# Reshaping a minibinder for a short-chain dehydrogenase/reductase

The surface covered by the binder consisted of a largely hydrophobic β-strand, the helices on either side of it and several adjoining loops. It belonged to an SDR family NAD(P)-dependent oxidoreductase from Stomatobaculum longum, and the sequence used may represent only one domain of that protein.

Target sequence: MTKMPNMNADTSVSRCPAALLTGASRGIGRAIALQLAKSGYDLFLLARKEQEKLEDCAALCRATGVRVVTRLTDISDSAACAEAFSNFDRHFSALNLLVANAGISHLGLLQDMTPEDWDHMIRTDLSSCFYLSRLAIPRMLRVG

Starting binder, 64 residues: GRRILLIIAKSPEDIPNALRILRRLEKEFPDDEETRRFLERAARVMERFAGDDDDVVMVFIASN

This is the structural model for those sequences.
């Protein structure tokens, strides 16, 4: 069942649940975005690069009738995350679901991985989860 | 490769929705057994929190 977007919807009465998804341009992230849209979530989609693939994903999601906002964001950068959430606030009043599906994979054989490569990967993957959680949870707990 | 999936859900209704989506996604990767096993594990972890009355639930899933 398809629902037409309302350009002047009254935000004090009703709104669709909003989800923020990282890594949305390809793979599991893209598949998650499509399923969220089919479930009626308005979307804030992040990807590090690949603007065209991100917009292609957004177009498919919009075809289900939900609102979609995209942003290129490097989630390993705490300032970039904060800026992304400031942009989120311009479009959505609250956050219902965060799916962080991004991280650095070290491709190749384990014996080719230096301790520095490992540390960088752990800091980036783990730190990004912290950055996103800090910013997301207050927006999930927000009461008008 | 190595994967990390962090899911944070606001309400009891969002947790079952996330679970249903994870289970549907298994069908989207018929030839990728590693992805299917990861999604199965994520769904099993999420299921343990289904029906939880907390205001926010955070689930962190990592693959080896």

Every structure, and every gain, loss or tie described here, was computed rather than measured. Each mutant was made from, and compared with, the best design up to that point, called the parent sequence.

## 1. L25A

Leu25, in the binder's first helix, packed against target Ala31, Ile32 and Gln35. The L25A mutant was predicted to perform far better than the parent sequence, and took its place.

Ala25 reached only target Ala31, but other binder residues made new contacts: Ala18 with target Leu97, Glu28 with Ala31, and Phe29 with Gly27. The leucine had probably been too bulky, and trimming it may have let the whole helix settle against the target.

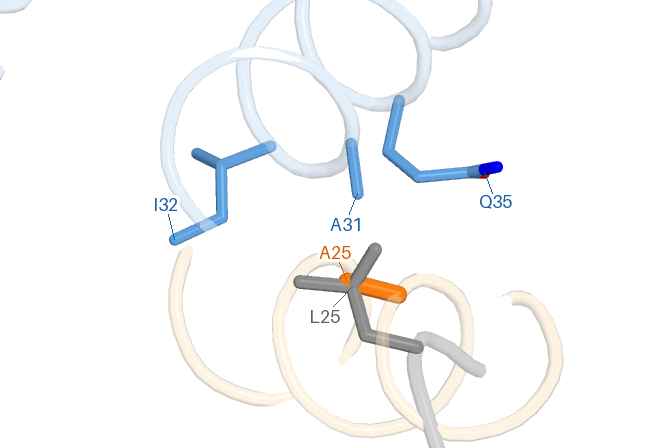
L25A beside target Ala31, Ile32 and Gln35, with the old side chain gray, the new one orange and target residues blue. Dashes in these pictures mark polar contacts in a single prediction; the text follows the consensus of the predictions, so the two can differ.

## 2. R3Q+I4R

Binder Arg3 lay against target Ile28. Ile4, in the binder's first strand, packed on target Asp125 and made a backbone hydrogen bond with Ala102. When modeled, R3Q+I4R appeared to enhance binding, and both swaps were kept.

Gln3 still touched target Ile28, while Arg4 formed a salt bridge with Asp125. Placing a positive charge beside a carboxylate plausibly helped, although neither swap was tested alone.

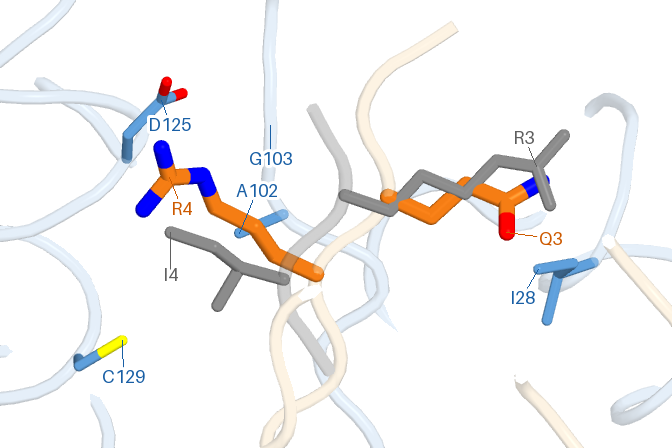
R3Q+I4R with target Ile28, Ala102 and Asp125.

## 3. D14A+D52R

Asp14, in the binder's first helix, hydrogen-bonded to target Tyr41 and Asn96, whereas Asp52, in a binder loop, had no lasting contact. Taking on D14A+D52R was predicted to cost binding, so the parent sequence stood.

Ala14 only grazed the former partners, and Arg52 found none. Binder Leu6 also lost its packing on target Leu98. The missing hydrogen bonds were the likelier cause, since a methyl group cannot replace a carboxylate.

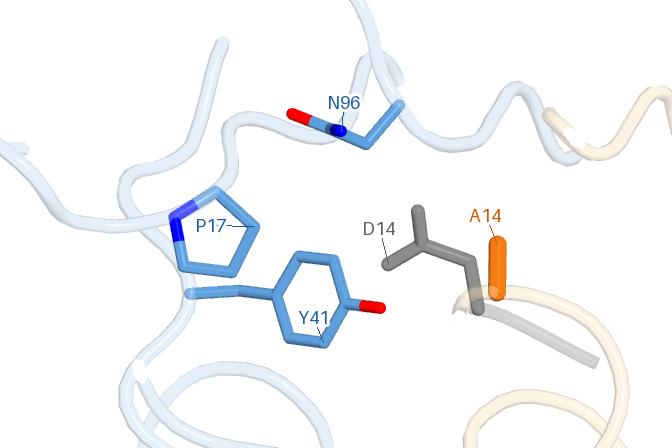
D14A near target Tyr41 and Asn96.

## 4. Q3A+R4H+I21Q

Binder Gln3 touched target Ile28, and Arg4 paired with Asp125. Ile21, in the binder's first helix, lay against target Ile32, Gln35, Leu36, Ser39 and Tyr41. With the parent sequence as the baseline, Q3A+R4H+I21Q sharply lowered predicted affinity and was discarded.

Ala3 left target Ile28, His4 gained backbone hydrogen bonds but no salt bridge, and Gln21 retained only Gln35 and Leu36. A polar amide probably suited that largely hydrophobic patch poorly, but any of the swaps could have contributed.

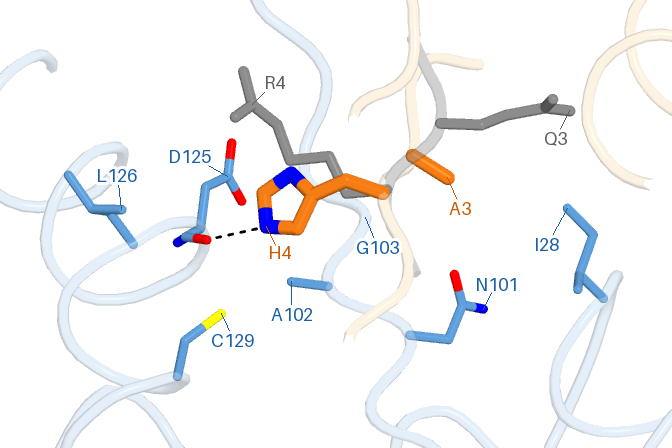
Q3A+R4H with target Ile28, Ala102 and Asp125.

## 5. P16R+P30A+T35S

Binder Pro16, in the first helix, and Pro30, in a loop, stayed clear of the target. Thr35, in the second helix, packed on target Ile28. The P16R+P30A+T35S mutant outperformed the parent sequence in the prediction and replaced it.

Ser35 kept the contact with target Ile28, and neither Arg16 nor Ala30 engaged the target. The contacts did not explain the gain. Removing a proline from a helix might have steadied the binder's own fold.

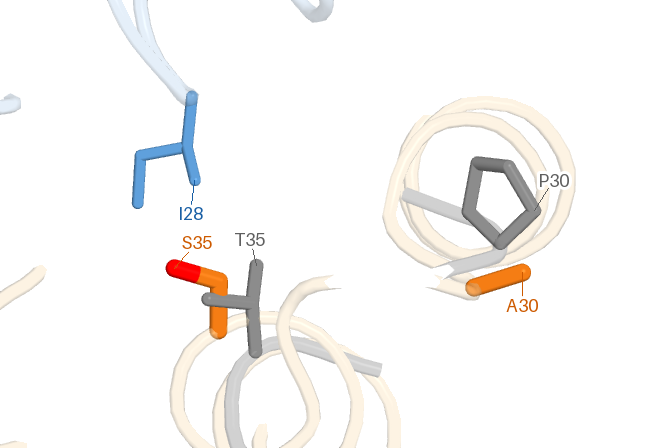
P30A+T35S, shown with target Ile28.

## 6. L6S+K10W+D14Y

Leu6, in the binder's first strand, packed on target Leu98, Ala100 and Cys129. Lys10, in the following loop, contacted target Asn96 and Met140, and Asp14 hydrogen-bonded to Tyr41 and Asn96. The modeled L6S+K10W+D14Y mutant appeared to bind far more weakly and was dropped.

The binder could not be placed on the target with confidence, so no new contacts could be read. Shrinking a hydrophobic anchor while putting large rings at two polar positions probably disturbed too much at once.

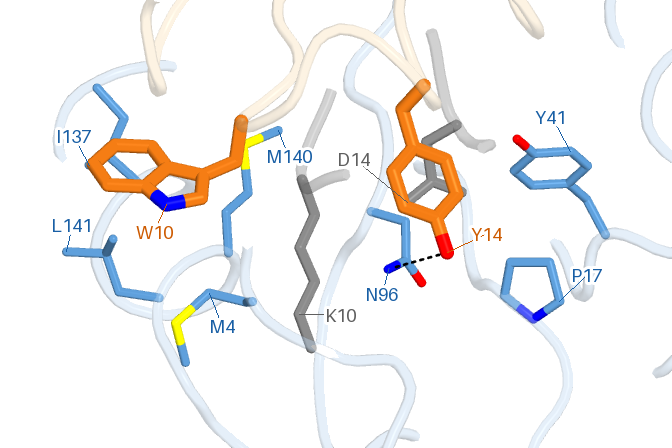
K10W+D14Y with target Tyr41, Asn96 and Met140.

## 7. N17D

Asn17, in the binder's first helix, packed against target Tyr41 and hydrogen-bonded to it. Adopting N17D was predicted to bring essentially no change in binding, and the parent sequence was retained.

Asp17, similar in shape to asparagine, preserved both interactions. It also formed a salt bridge with target Arg15, as did binder Glu13 and Asp14. Such pairs may earn little at an exposed edge, where water competes for the charges.

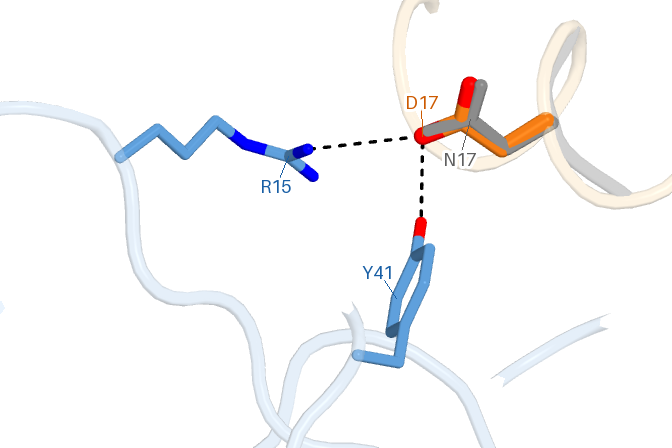
N17D beside target Arg15 and Tyr41.

## 8. R24Q

Arg24, farther along the same binder helix, rested on target Gln35. R24Q held predicted affinity near the baseline and was not carried forward.

Gln24 rested on the same residue. The contact seemingly relied on the side chain's methylene groups, with no need for a positive charge.

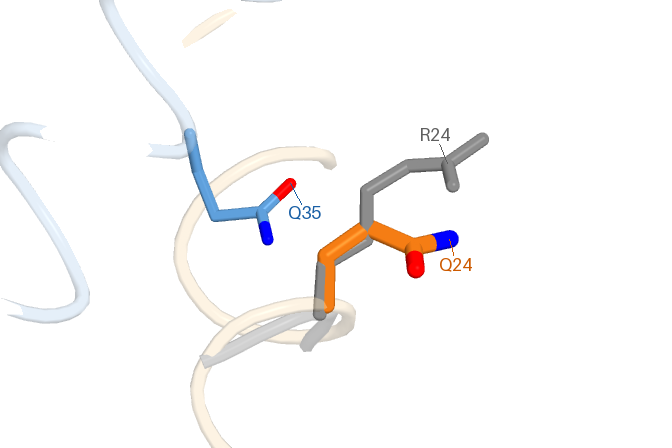
R24Q next to target Gln35.

## 9. L5V+I7L+F29Y

In the binder's first strand, Leu5 packed on target Ile32 and Asn101, while Ile7 only brushed Leu97, Leu98 and Val99. Phe29, in the binder's first helix, covered target Gly27, Ile28 and Ala31. In the calculation, L5V+I7L+F29Y performed far worse than the parent sequence and was set aside.

Leu7 packed on target Val99, but the shorter Val5 scarcely reached the surface. Tyr29 hydrogen-bonded to the backbone of target Gly27 and Ile28, and both it and binder Ala25 lost contact with Ala31. The new polar bonds apparently did not repay the lost packing, though the blame could not be apportioned.

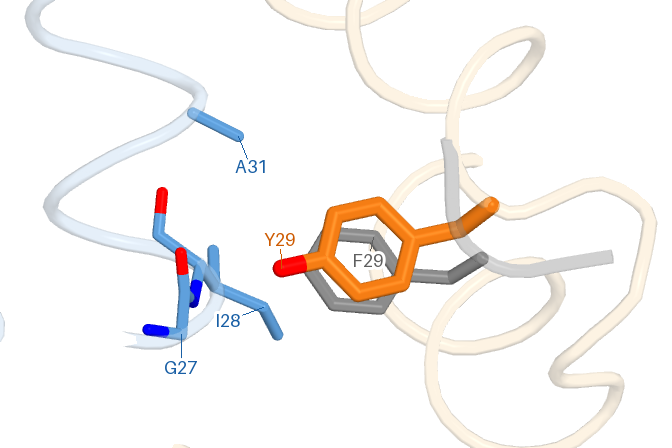
F29Y with target Gly27, Ile28 and Ala31.

## 10. G1S+D14A

Gly1, at the binder's tip, grazed target Ser105, and Asp14 held its hydrogen bonds to Tyr41 and Asn96. Modeling G1S+D14A suggested severely impaired binding, and neither swap was kept.

Ser1 made no stable contact, Ala14 lost the hydrogen bonds, and binder Lys10 lost its bond to the backbone of target Met140. D14A had now accompanied a predicted loss with two different partner swaps, which implicated it without isolating it.

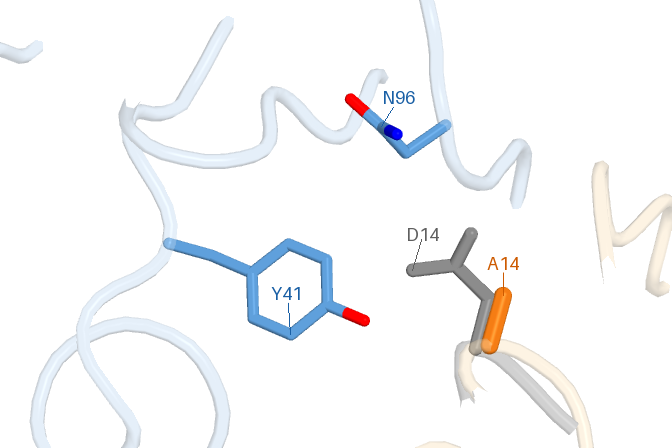
D14A with target Tyr41 and Asn96.

## 11. N17D+R24P

Binder Asn17 contacted target Tyr41, and Arg24 lay on Gln35. Introducing N17D+R24P gave a large predicted loss of binding, leaving the parent sequence unchanged.

Asp17 again engaged target Tyr41 and Arg15, and Pro24 still touched Gln35. Because N17D alone had been neutral in this same parent sequence, R24P was the probable cause. Proline lacks the backbone NH that a helix needs, and a resulting distortion could explain why distant binder residues Leu6 and Lys10 also lost interactions.

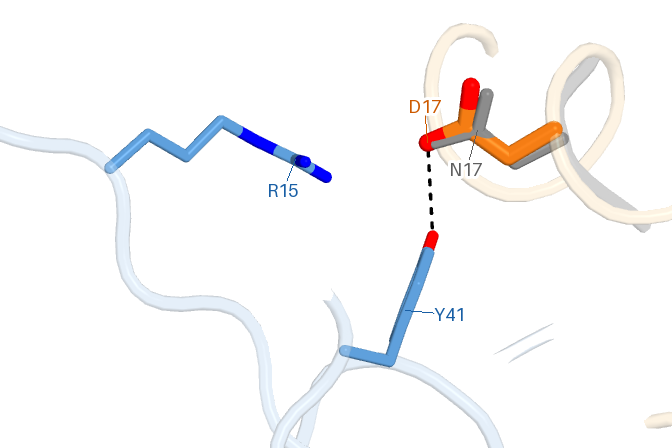
N17D near target Arg15 and Tyr41.

## 12. R4I+L22G

Binder Arg4 now hydrogen-bonded to target Ser128 and to the backbone of Ala102, Thr124 and Asp125. Leu22, in the binder's first helix, lightly touched target Ile32. Relative to the parent sequence, R4I+L22G greatly reduced computed affinity and was rejected.

Ile4 made only a backbone bond with target Ala102, and Gly22 had no lasting contact. Binder Leu5 and Leu6 lost packing on target Ile32 and Leu98, respectively. Glycine may have loosened the helix and its support for the strand, although the loss of arginine could have added to the effect.

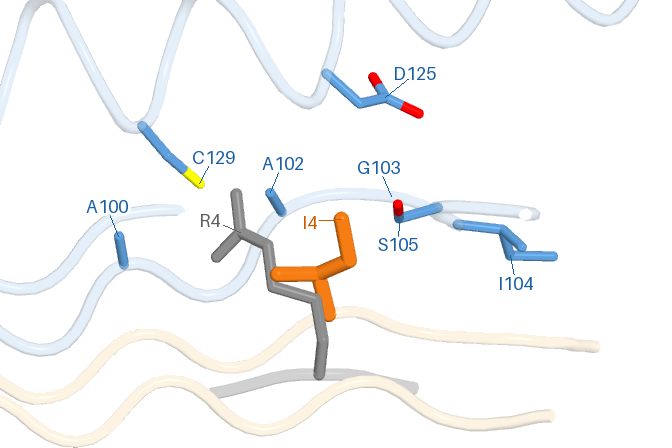
R4I among target Ala102, Asp125 and Cys129.

## 13. F38L+V57P

Phe38, in the binder's second helix, packed on target Ile28, while Val57, in a loop, had no regular partner. The F38L+V57P mutant was predicted to do better against the target and became the parent sequence.

Leu38 made only glancing contacts, but Pro57 packed on target Met140 and Leu141. Binder Leu6 also reached target Leu132, and Arg4 reached Cys129, though a few contacts elsewhere disappeared. Proline's rigid, nonpolar ring may have suited this loop and its hydrophobic neighbors, but the credit belonged to the pair of swaps.

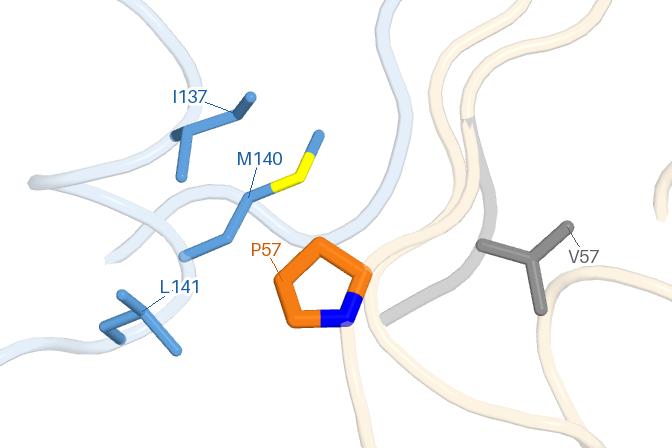
V57P with target Ile137, Met140 and Leu141, the old binder laid onto the new pose.

## 14. N17D+A18V

In the binder's first helix, Asn17 bonded to target Tyr41 and Ala18 packed on Leu97. The modeled N17D+A18V mutant appeared to leave binding unaffected and was not adopted.

Both new residues kept their predecessors' partners, this time without a salt bridge to target Arg15. There seemed to be room for valine beside target Leu97, but no evident reward for filling it.

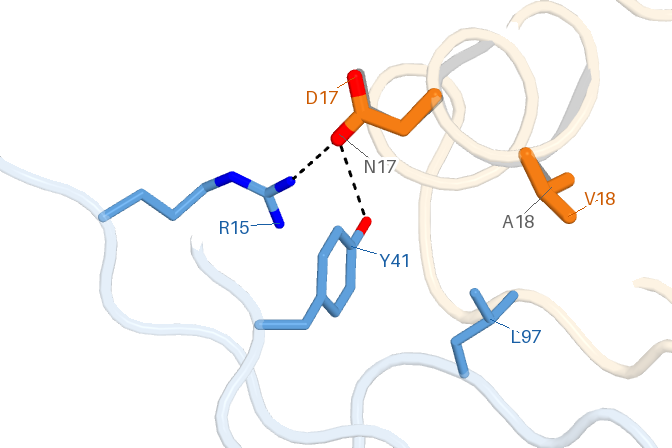
N17D+A18V with target Arg15, Tyr41 and Leu97.

## 15. N17D+R24E

Binder Asn17 and Arg24 still faced target Tyr41 and Gln35, respectively. With N17D+R24E, the expected result was no appreciable change in binding, so the parent sequence remained.

Asp17 and Glu24 preserved those contacts, and binder Arg20 gained a hydrogen bond to target Ser39. Position 24 had now accepted positive, neutral and negative side chains, suggesting that an intact helix mattered more there than charge.

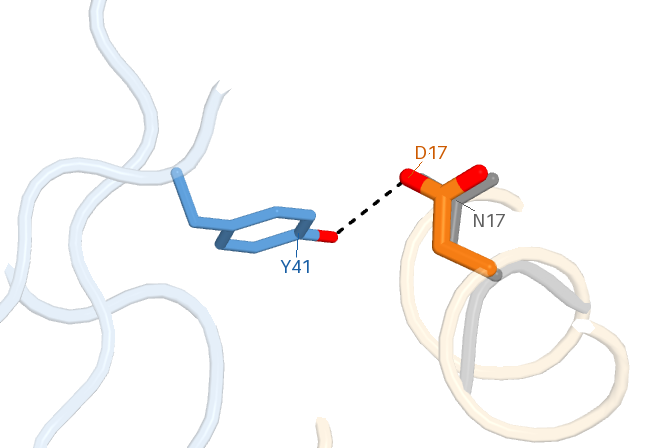
N17D beside target Tyr41.

## 16. R4I+I8L

Binder Arg4 hydrogen-bonded to target Asn101, Ala102, Asp125 and Ser128 and packed on Cys129. Ile8, in the same strand, paired with the backbone of target Leu98 and packed on Leu98, Ser133 and Met140. R4I+I8L kept predicted affinity at about the baseline and was not taken forward.

Ile4 retained only its backbone bonds to target Asn101 and Ala102. Leu8 preserved the old contacts and added target Ile137, while binder Leu38 and Leu39 gained packing on Ile28 and Ile32. Either arginine was dispensable in this setting or the extra packing offset its loss. Both readings lent some support to L22G as the main trouble in mutant 12.

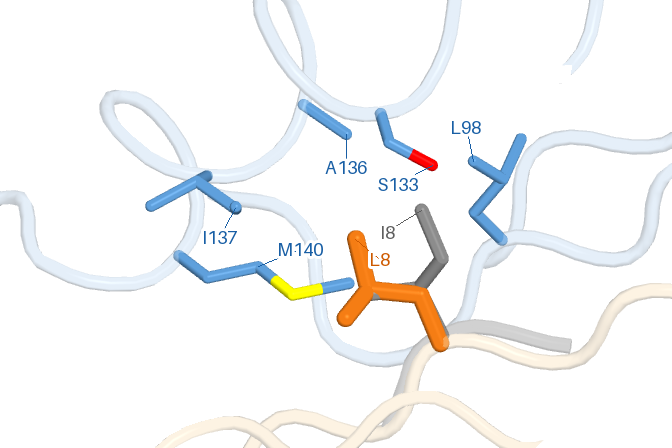
I8L with target Leu98, Ser133, Ile137 and Met140.

## The final design and what the target favored

The best design was mutant 13, which carried R3Q+I4R+P16R+L25A+P30A+T35S+F38L+V57P. It was predicted to bind far better than the starting design, through a confidently modeled interface.

Final binder: GRQRLLIIAKSPEDIRNALRILRRAEKEFADDEESRRLLERAARVMERFAGDDDDVPMVFIASN

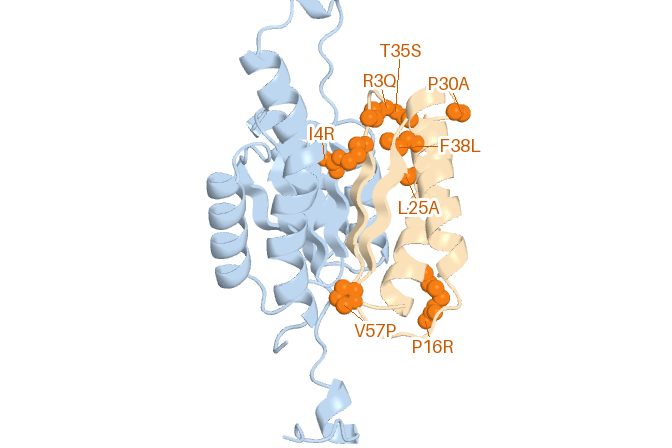
The whole final complex, with the target pale blue, the binder pale orange and side chains that differ from the start as orange spheres.

The predictions favored a binder strand paired, backbone to backbone, with the target segment from Asn96 to Ala102. Aliphatic side chains lined it, with binder Leu5 against target Asn101, Leu6 against Leu98, Ala100, Cys129 and Leu132, and Ile8 or Leu8 against Leu98 and Met140. Arginine at binder position 4 complemented target Asp125 and Ser128 but was replaceable in one combination.

Along the first helix, the models favored a small residue at binder position 25, the clearest gain from a single swap. The best design kept hydrophobic Ile21 and Phe29 against the target surface from Gly27 to Leu36, and Asp14 bonded to target Tyr41 and Asn96. Position 17 accepted asparagine or aspartate, position 18 alanine or valine, and position 24 any charge tried. Loop residue Pro57 covered target Met140 and Leu141.

The predictions argued against proline or glycine within the first helix, removal of Asp14, and shorter or more polar side chains at binder positions 5, 6, 21 and 29, although most of that evidence came from combined swaps. Added salt bridges to target Arg15 brought no predicted benefit.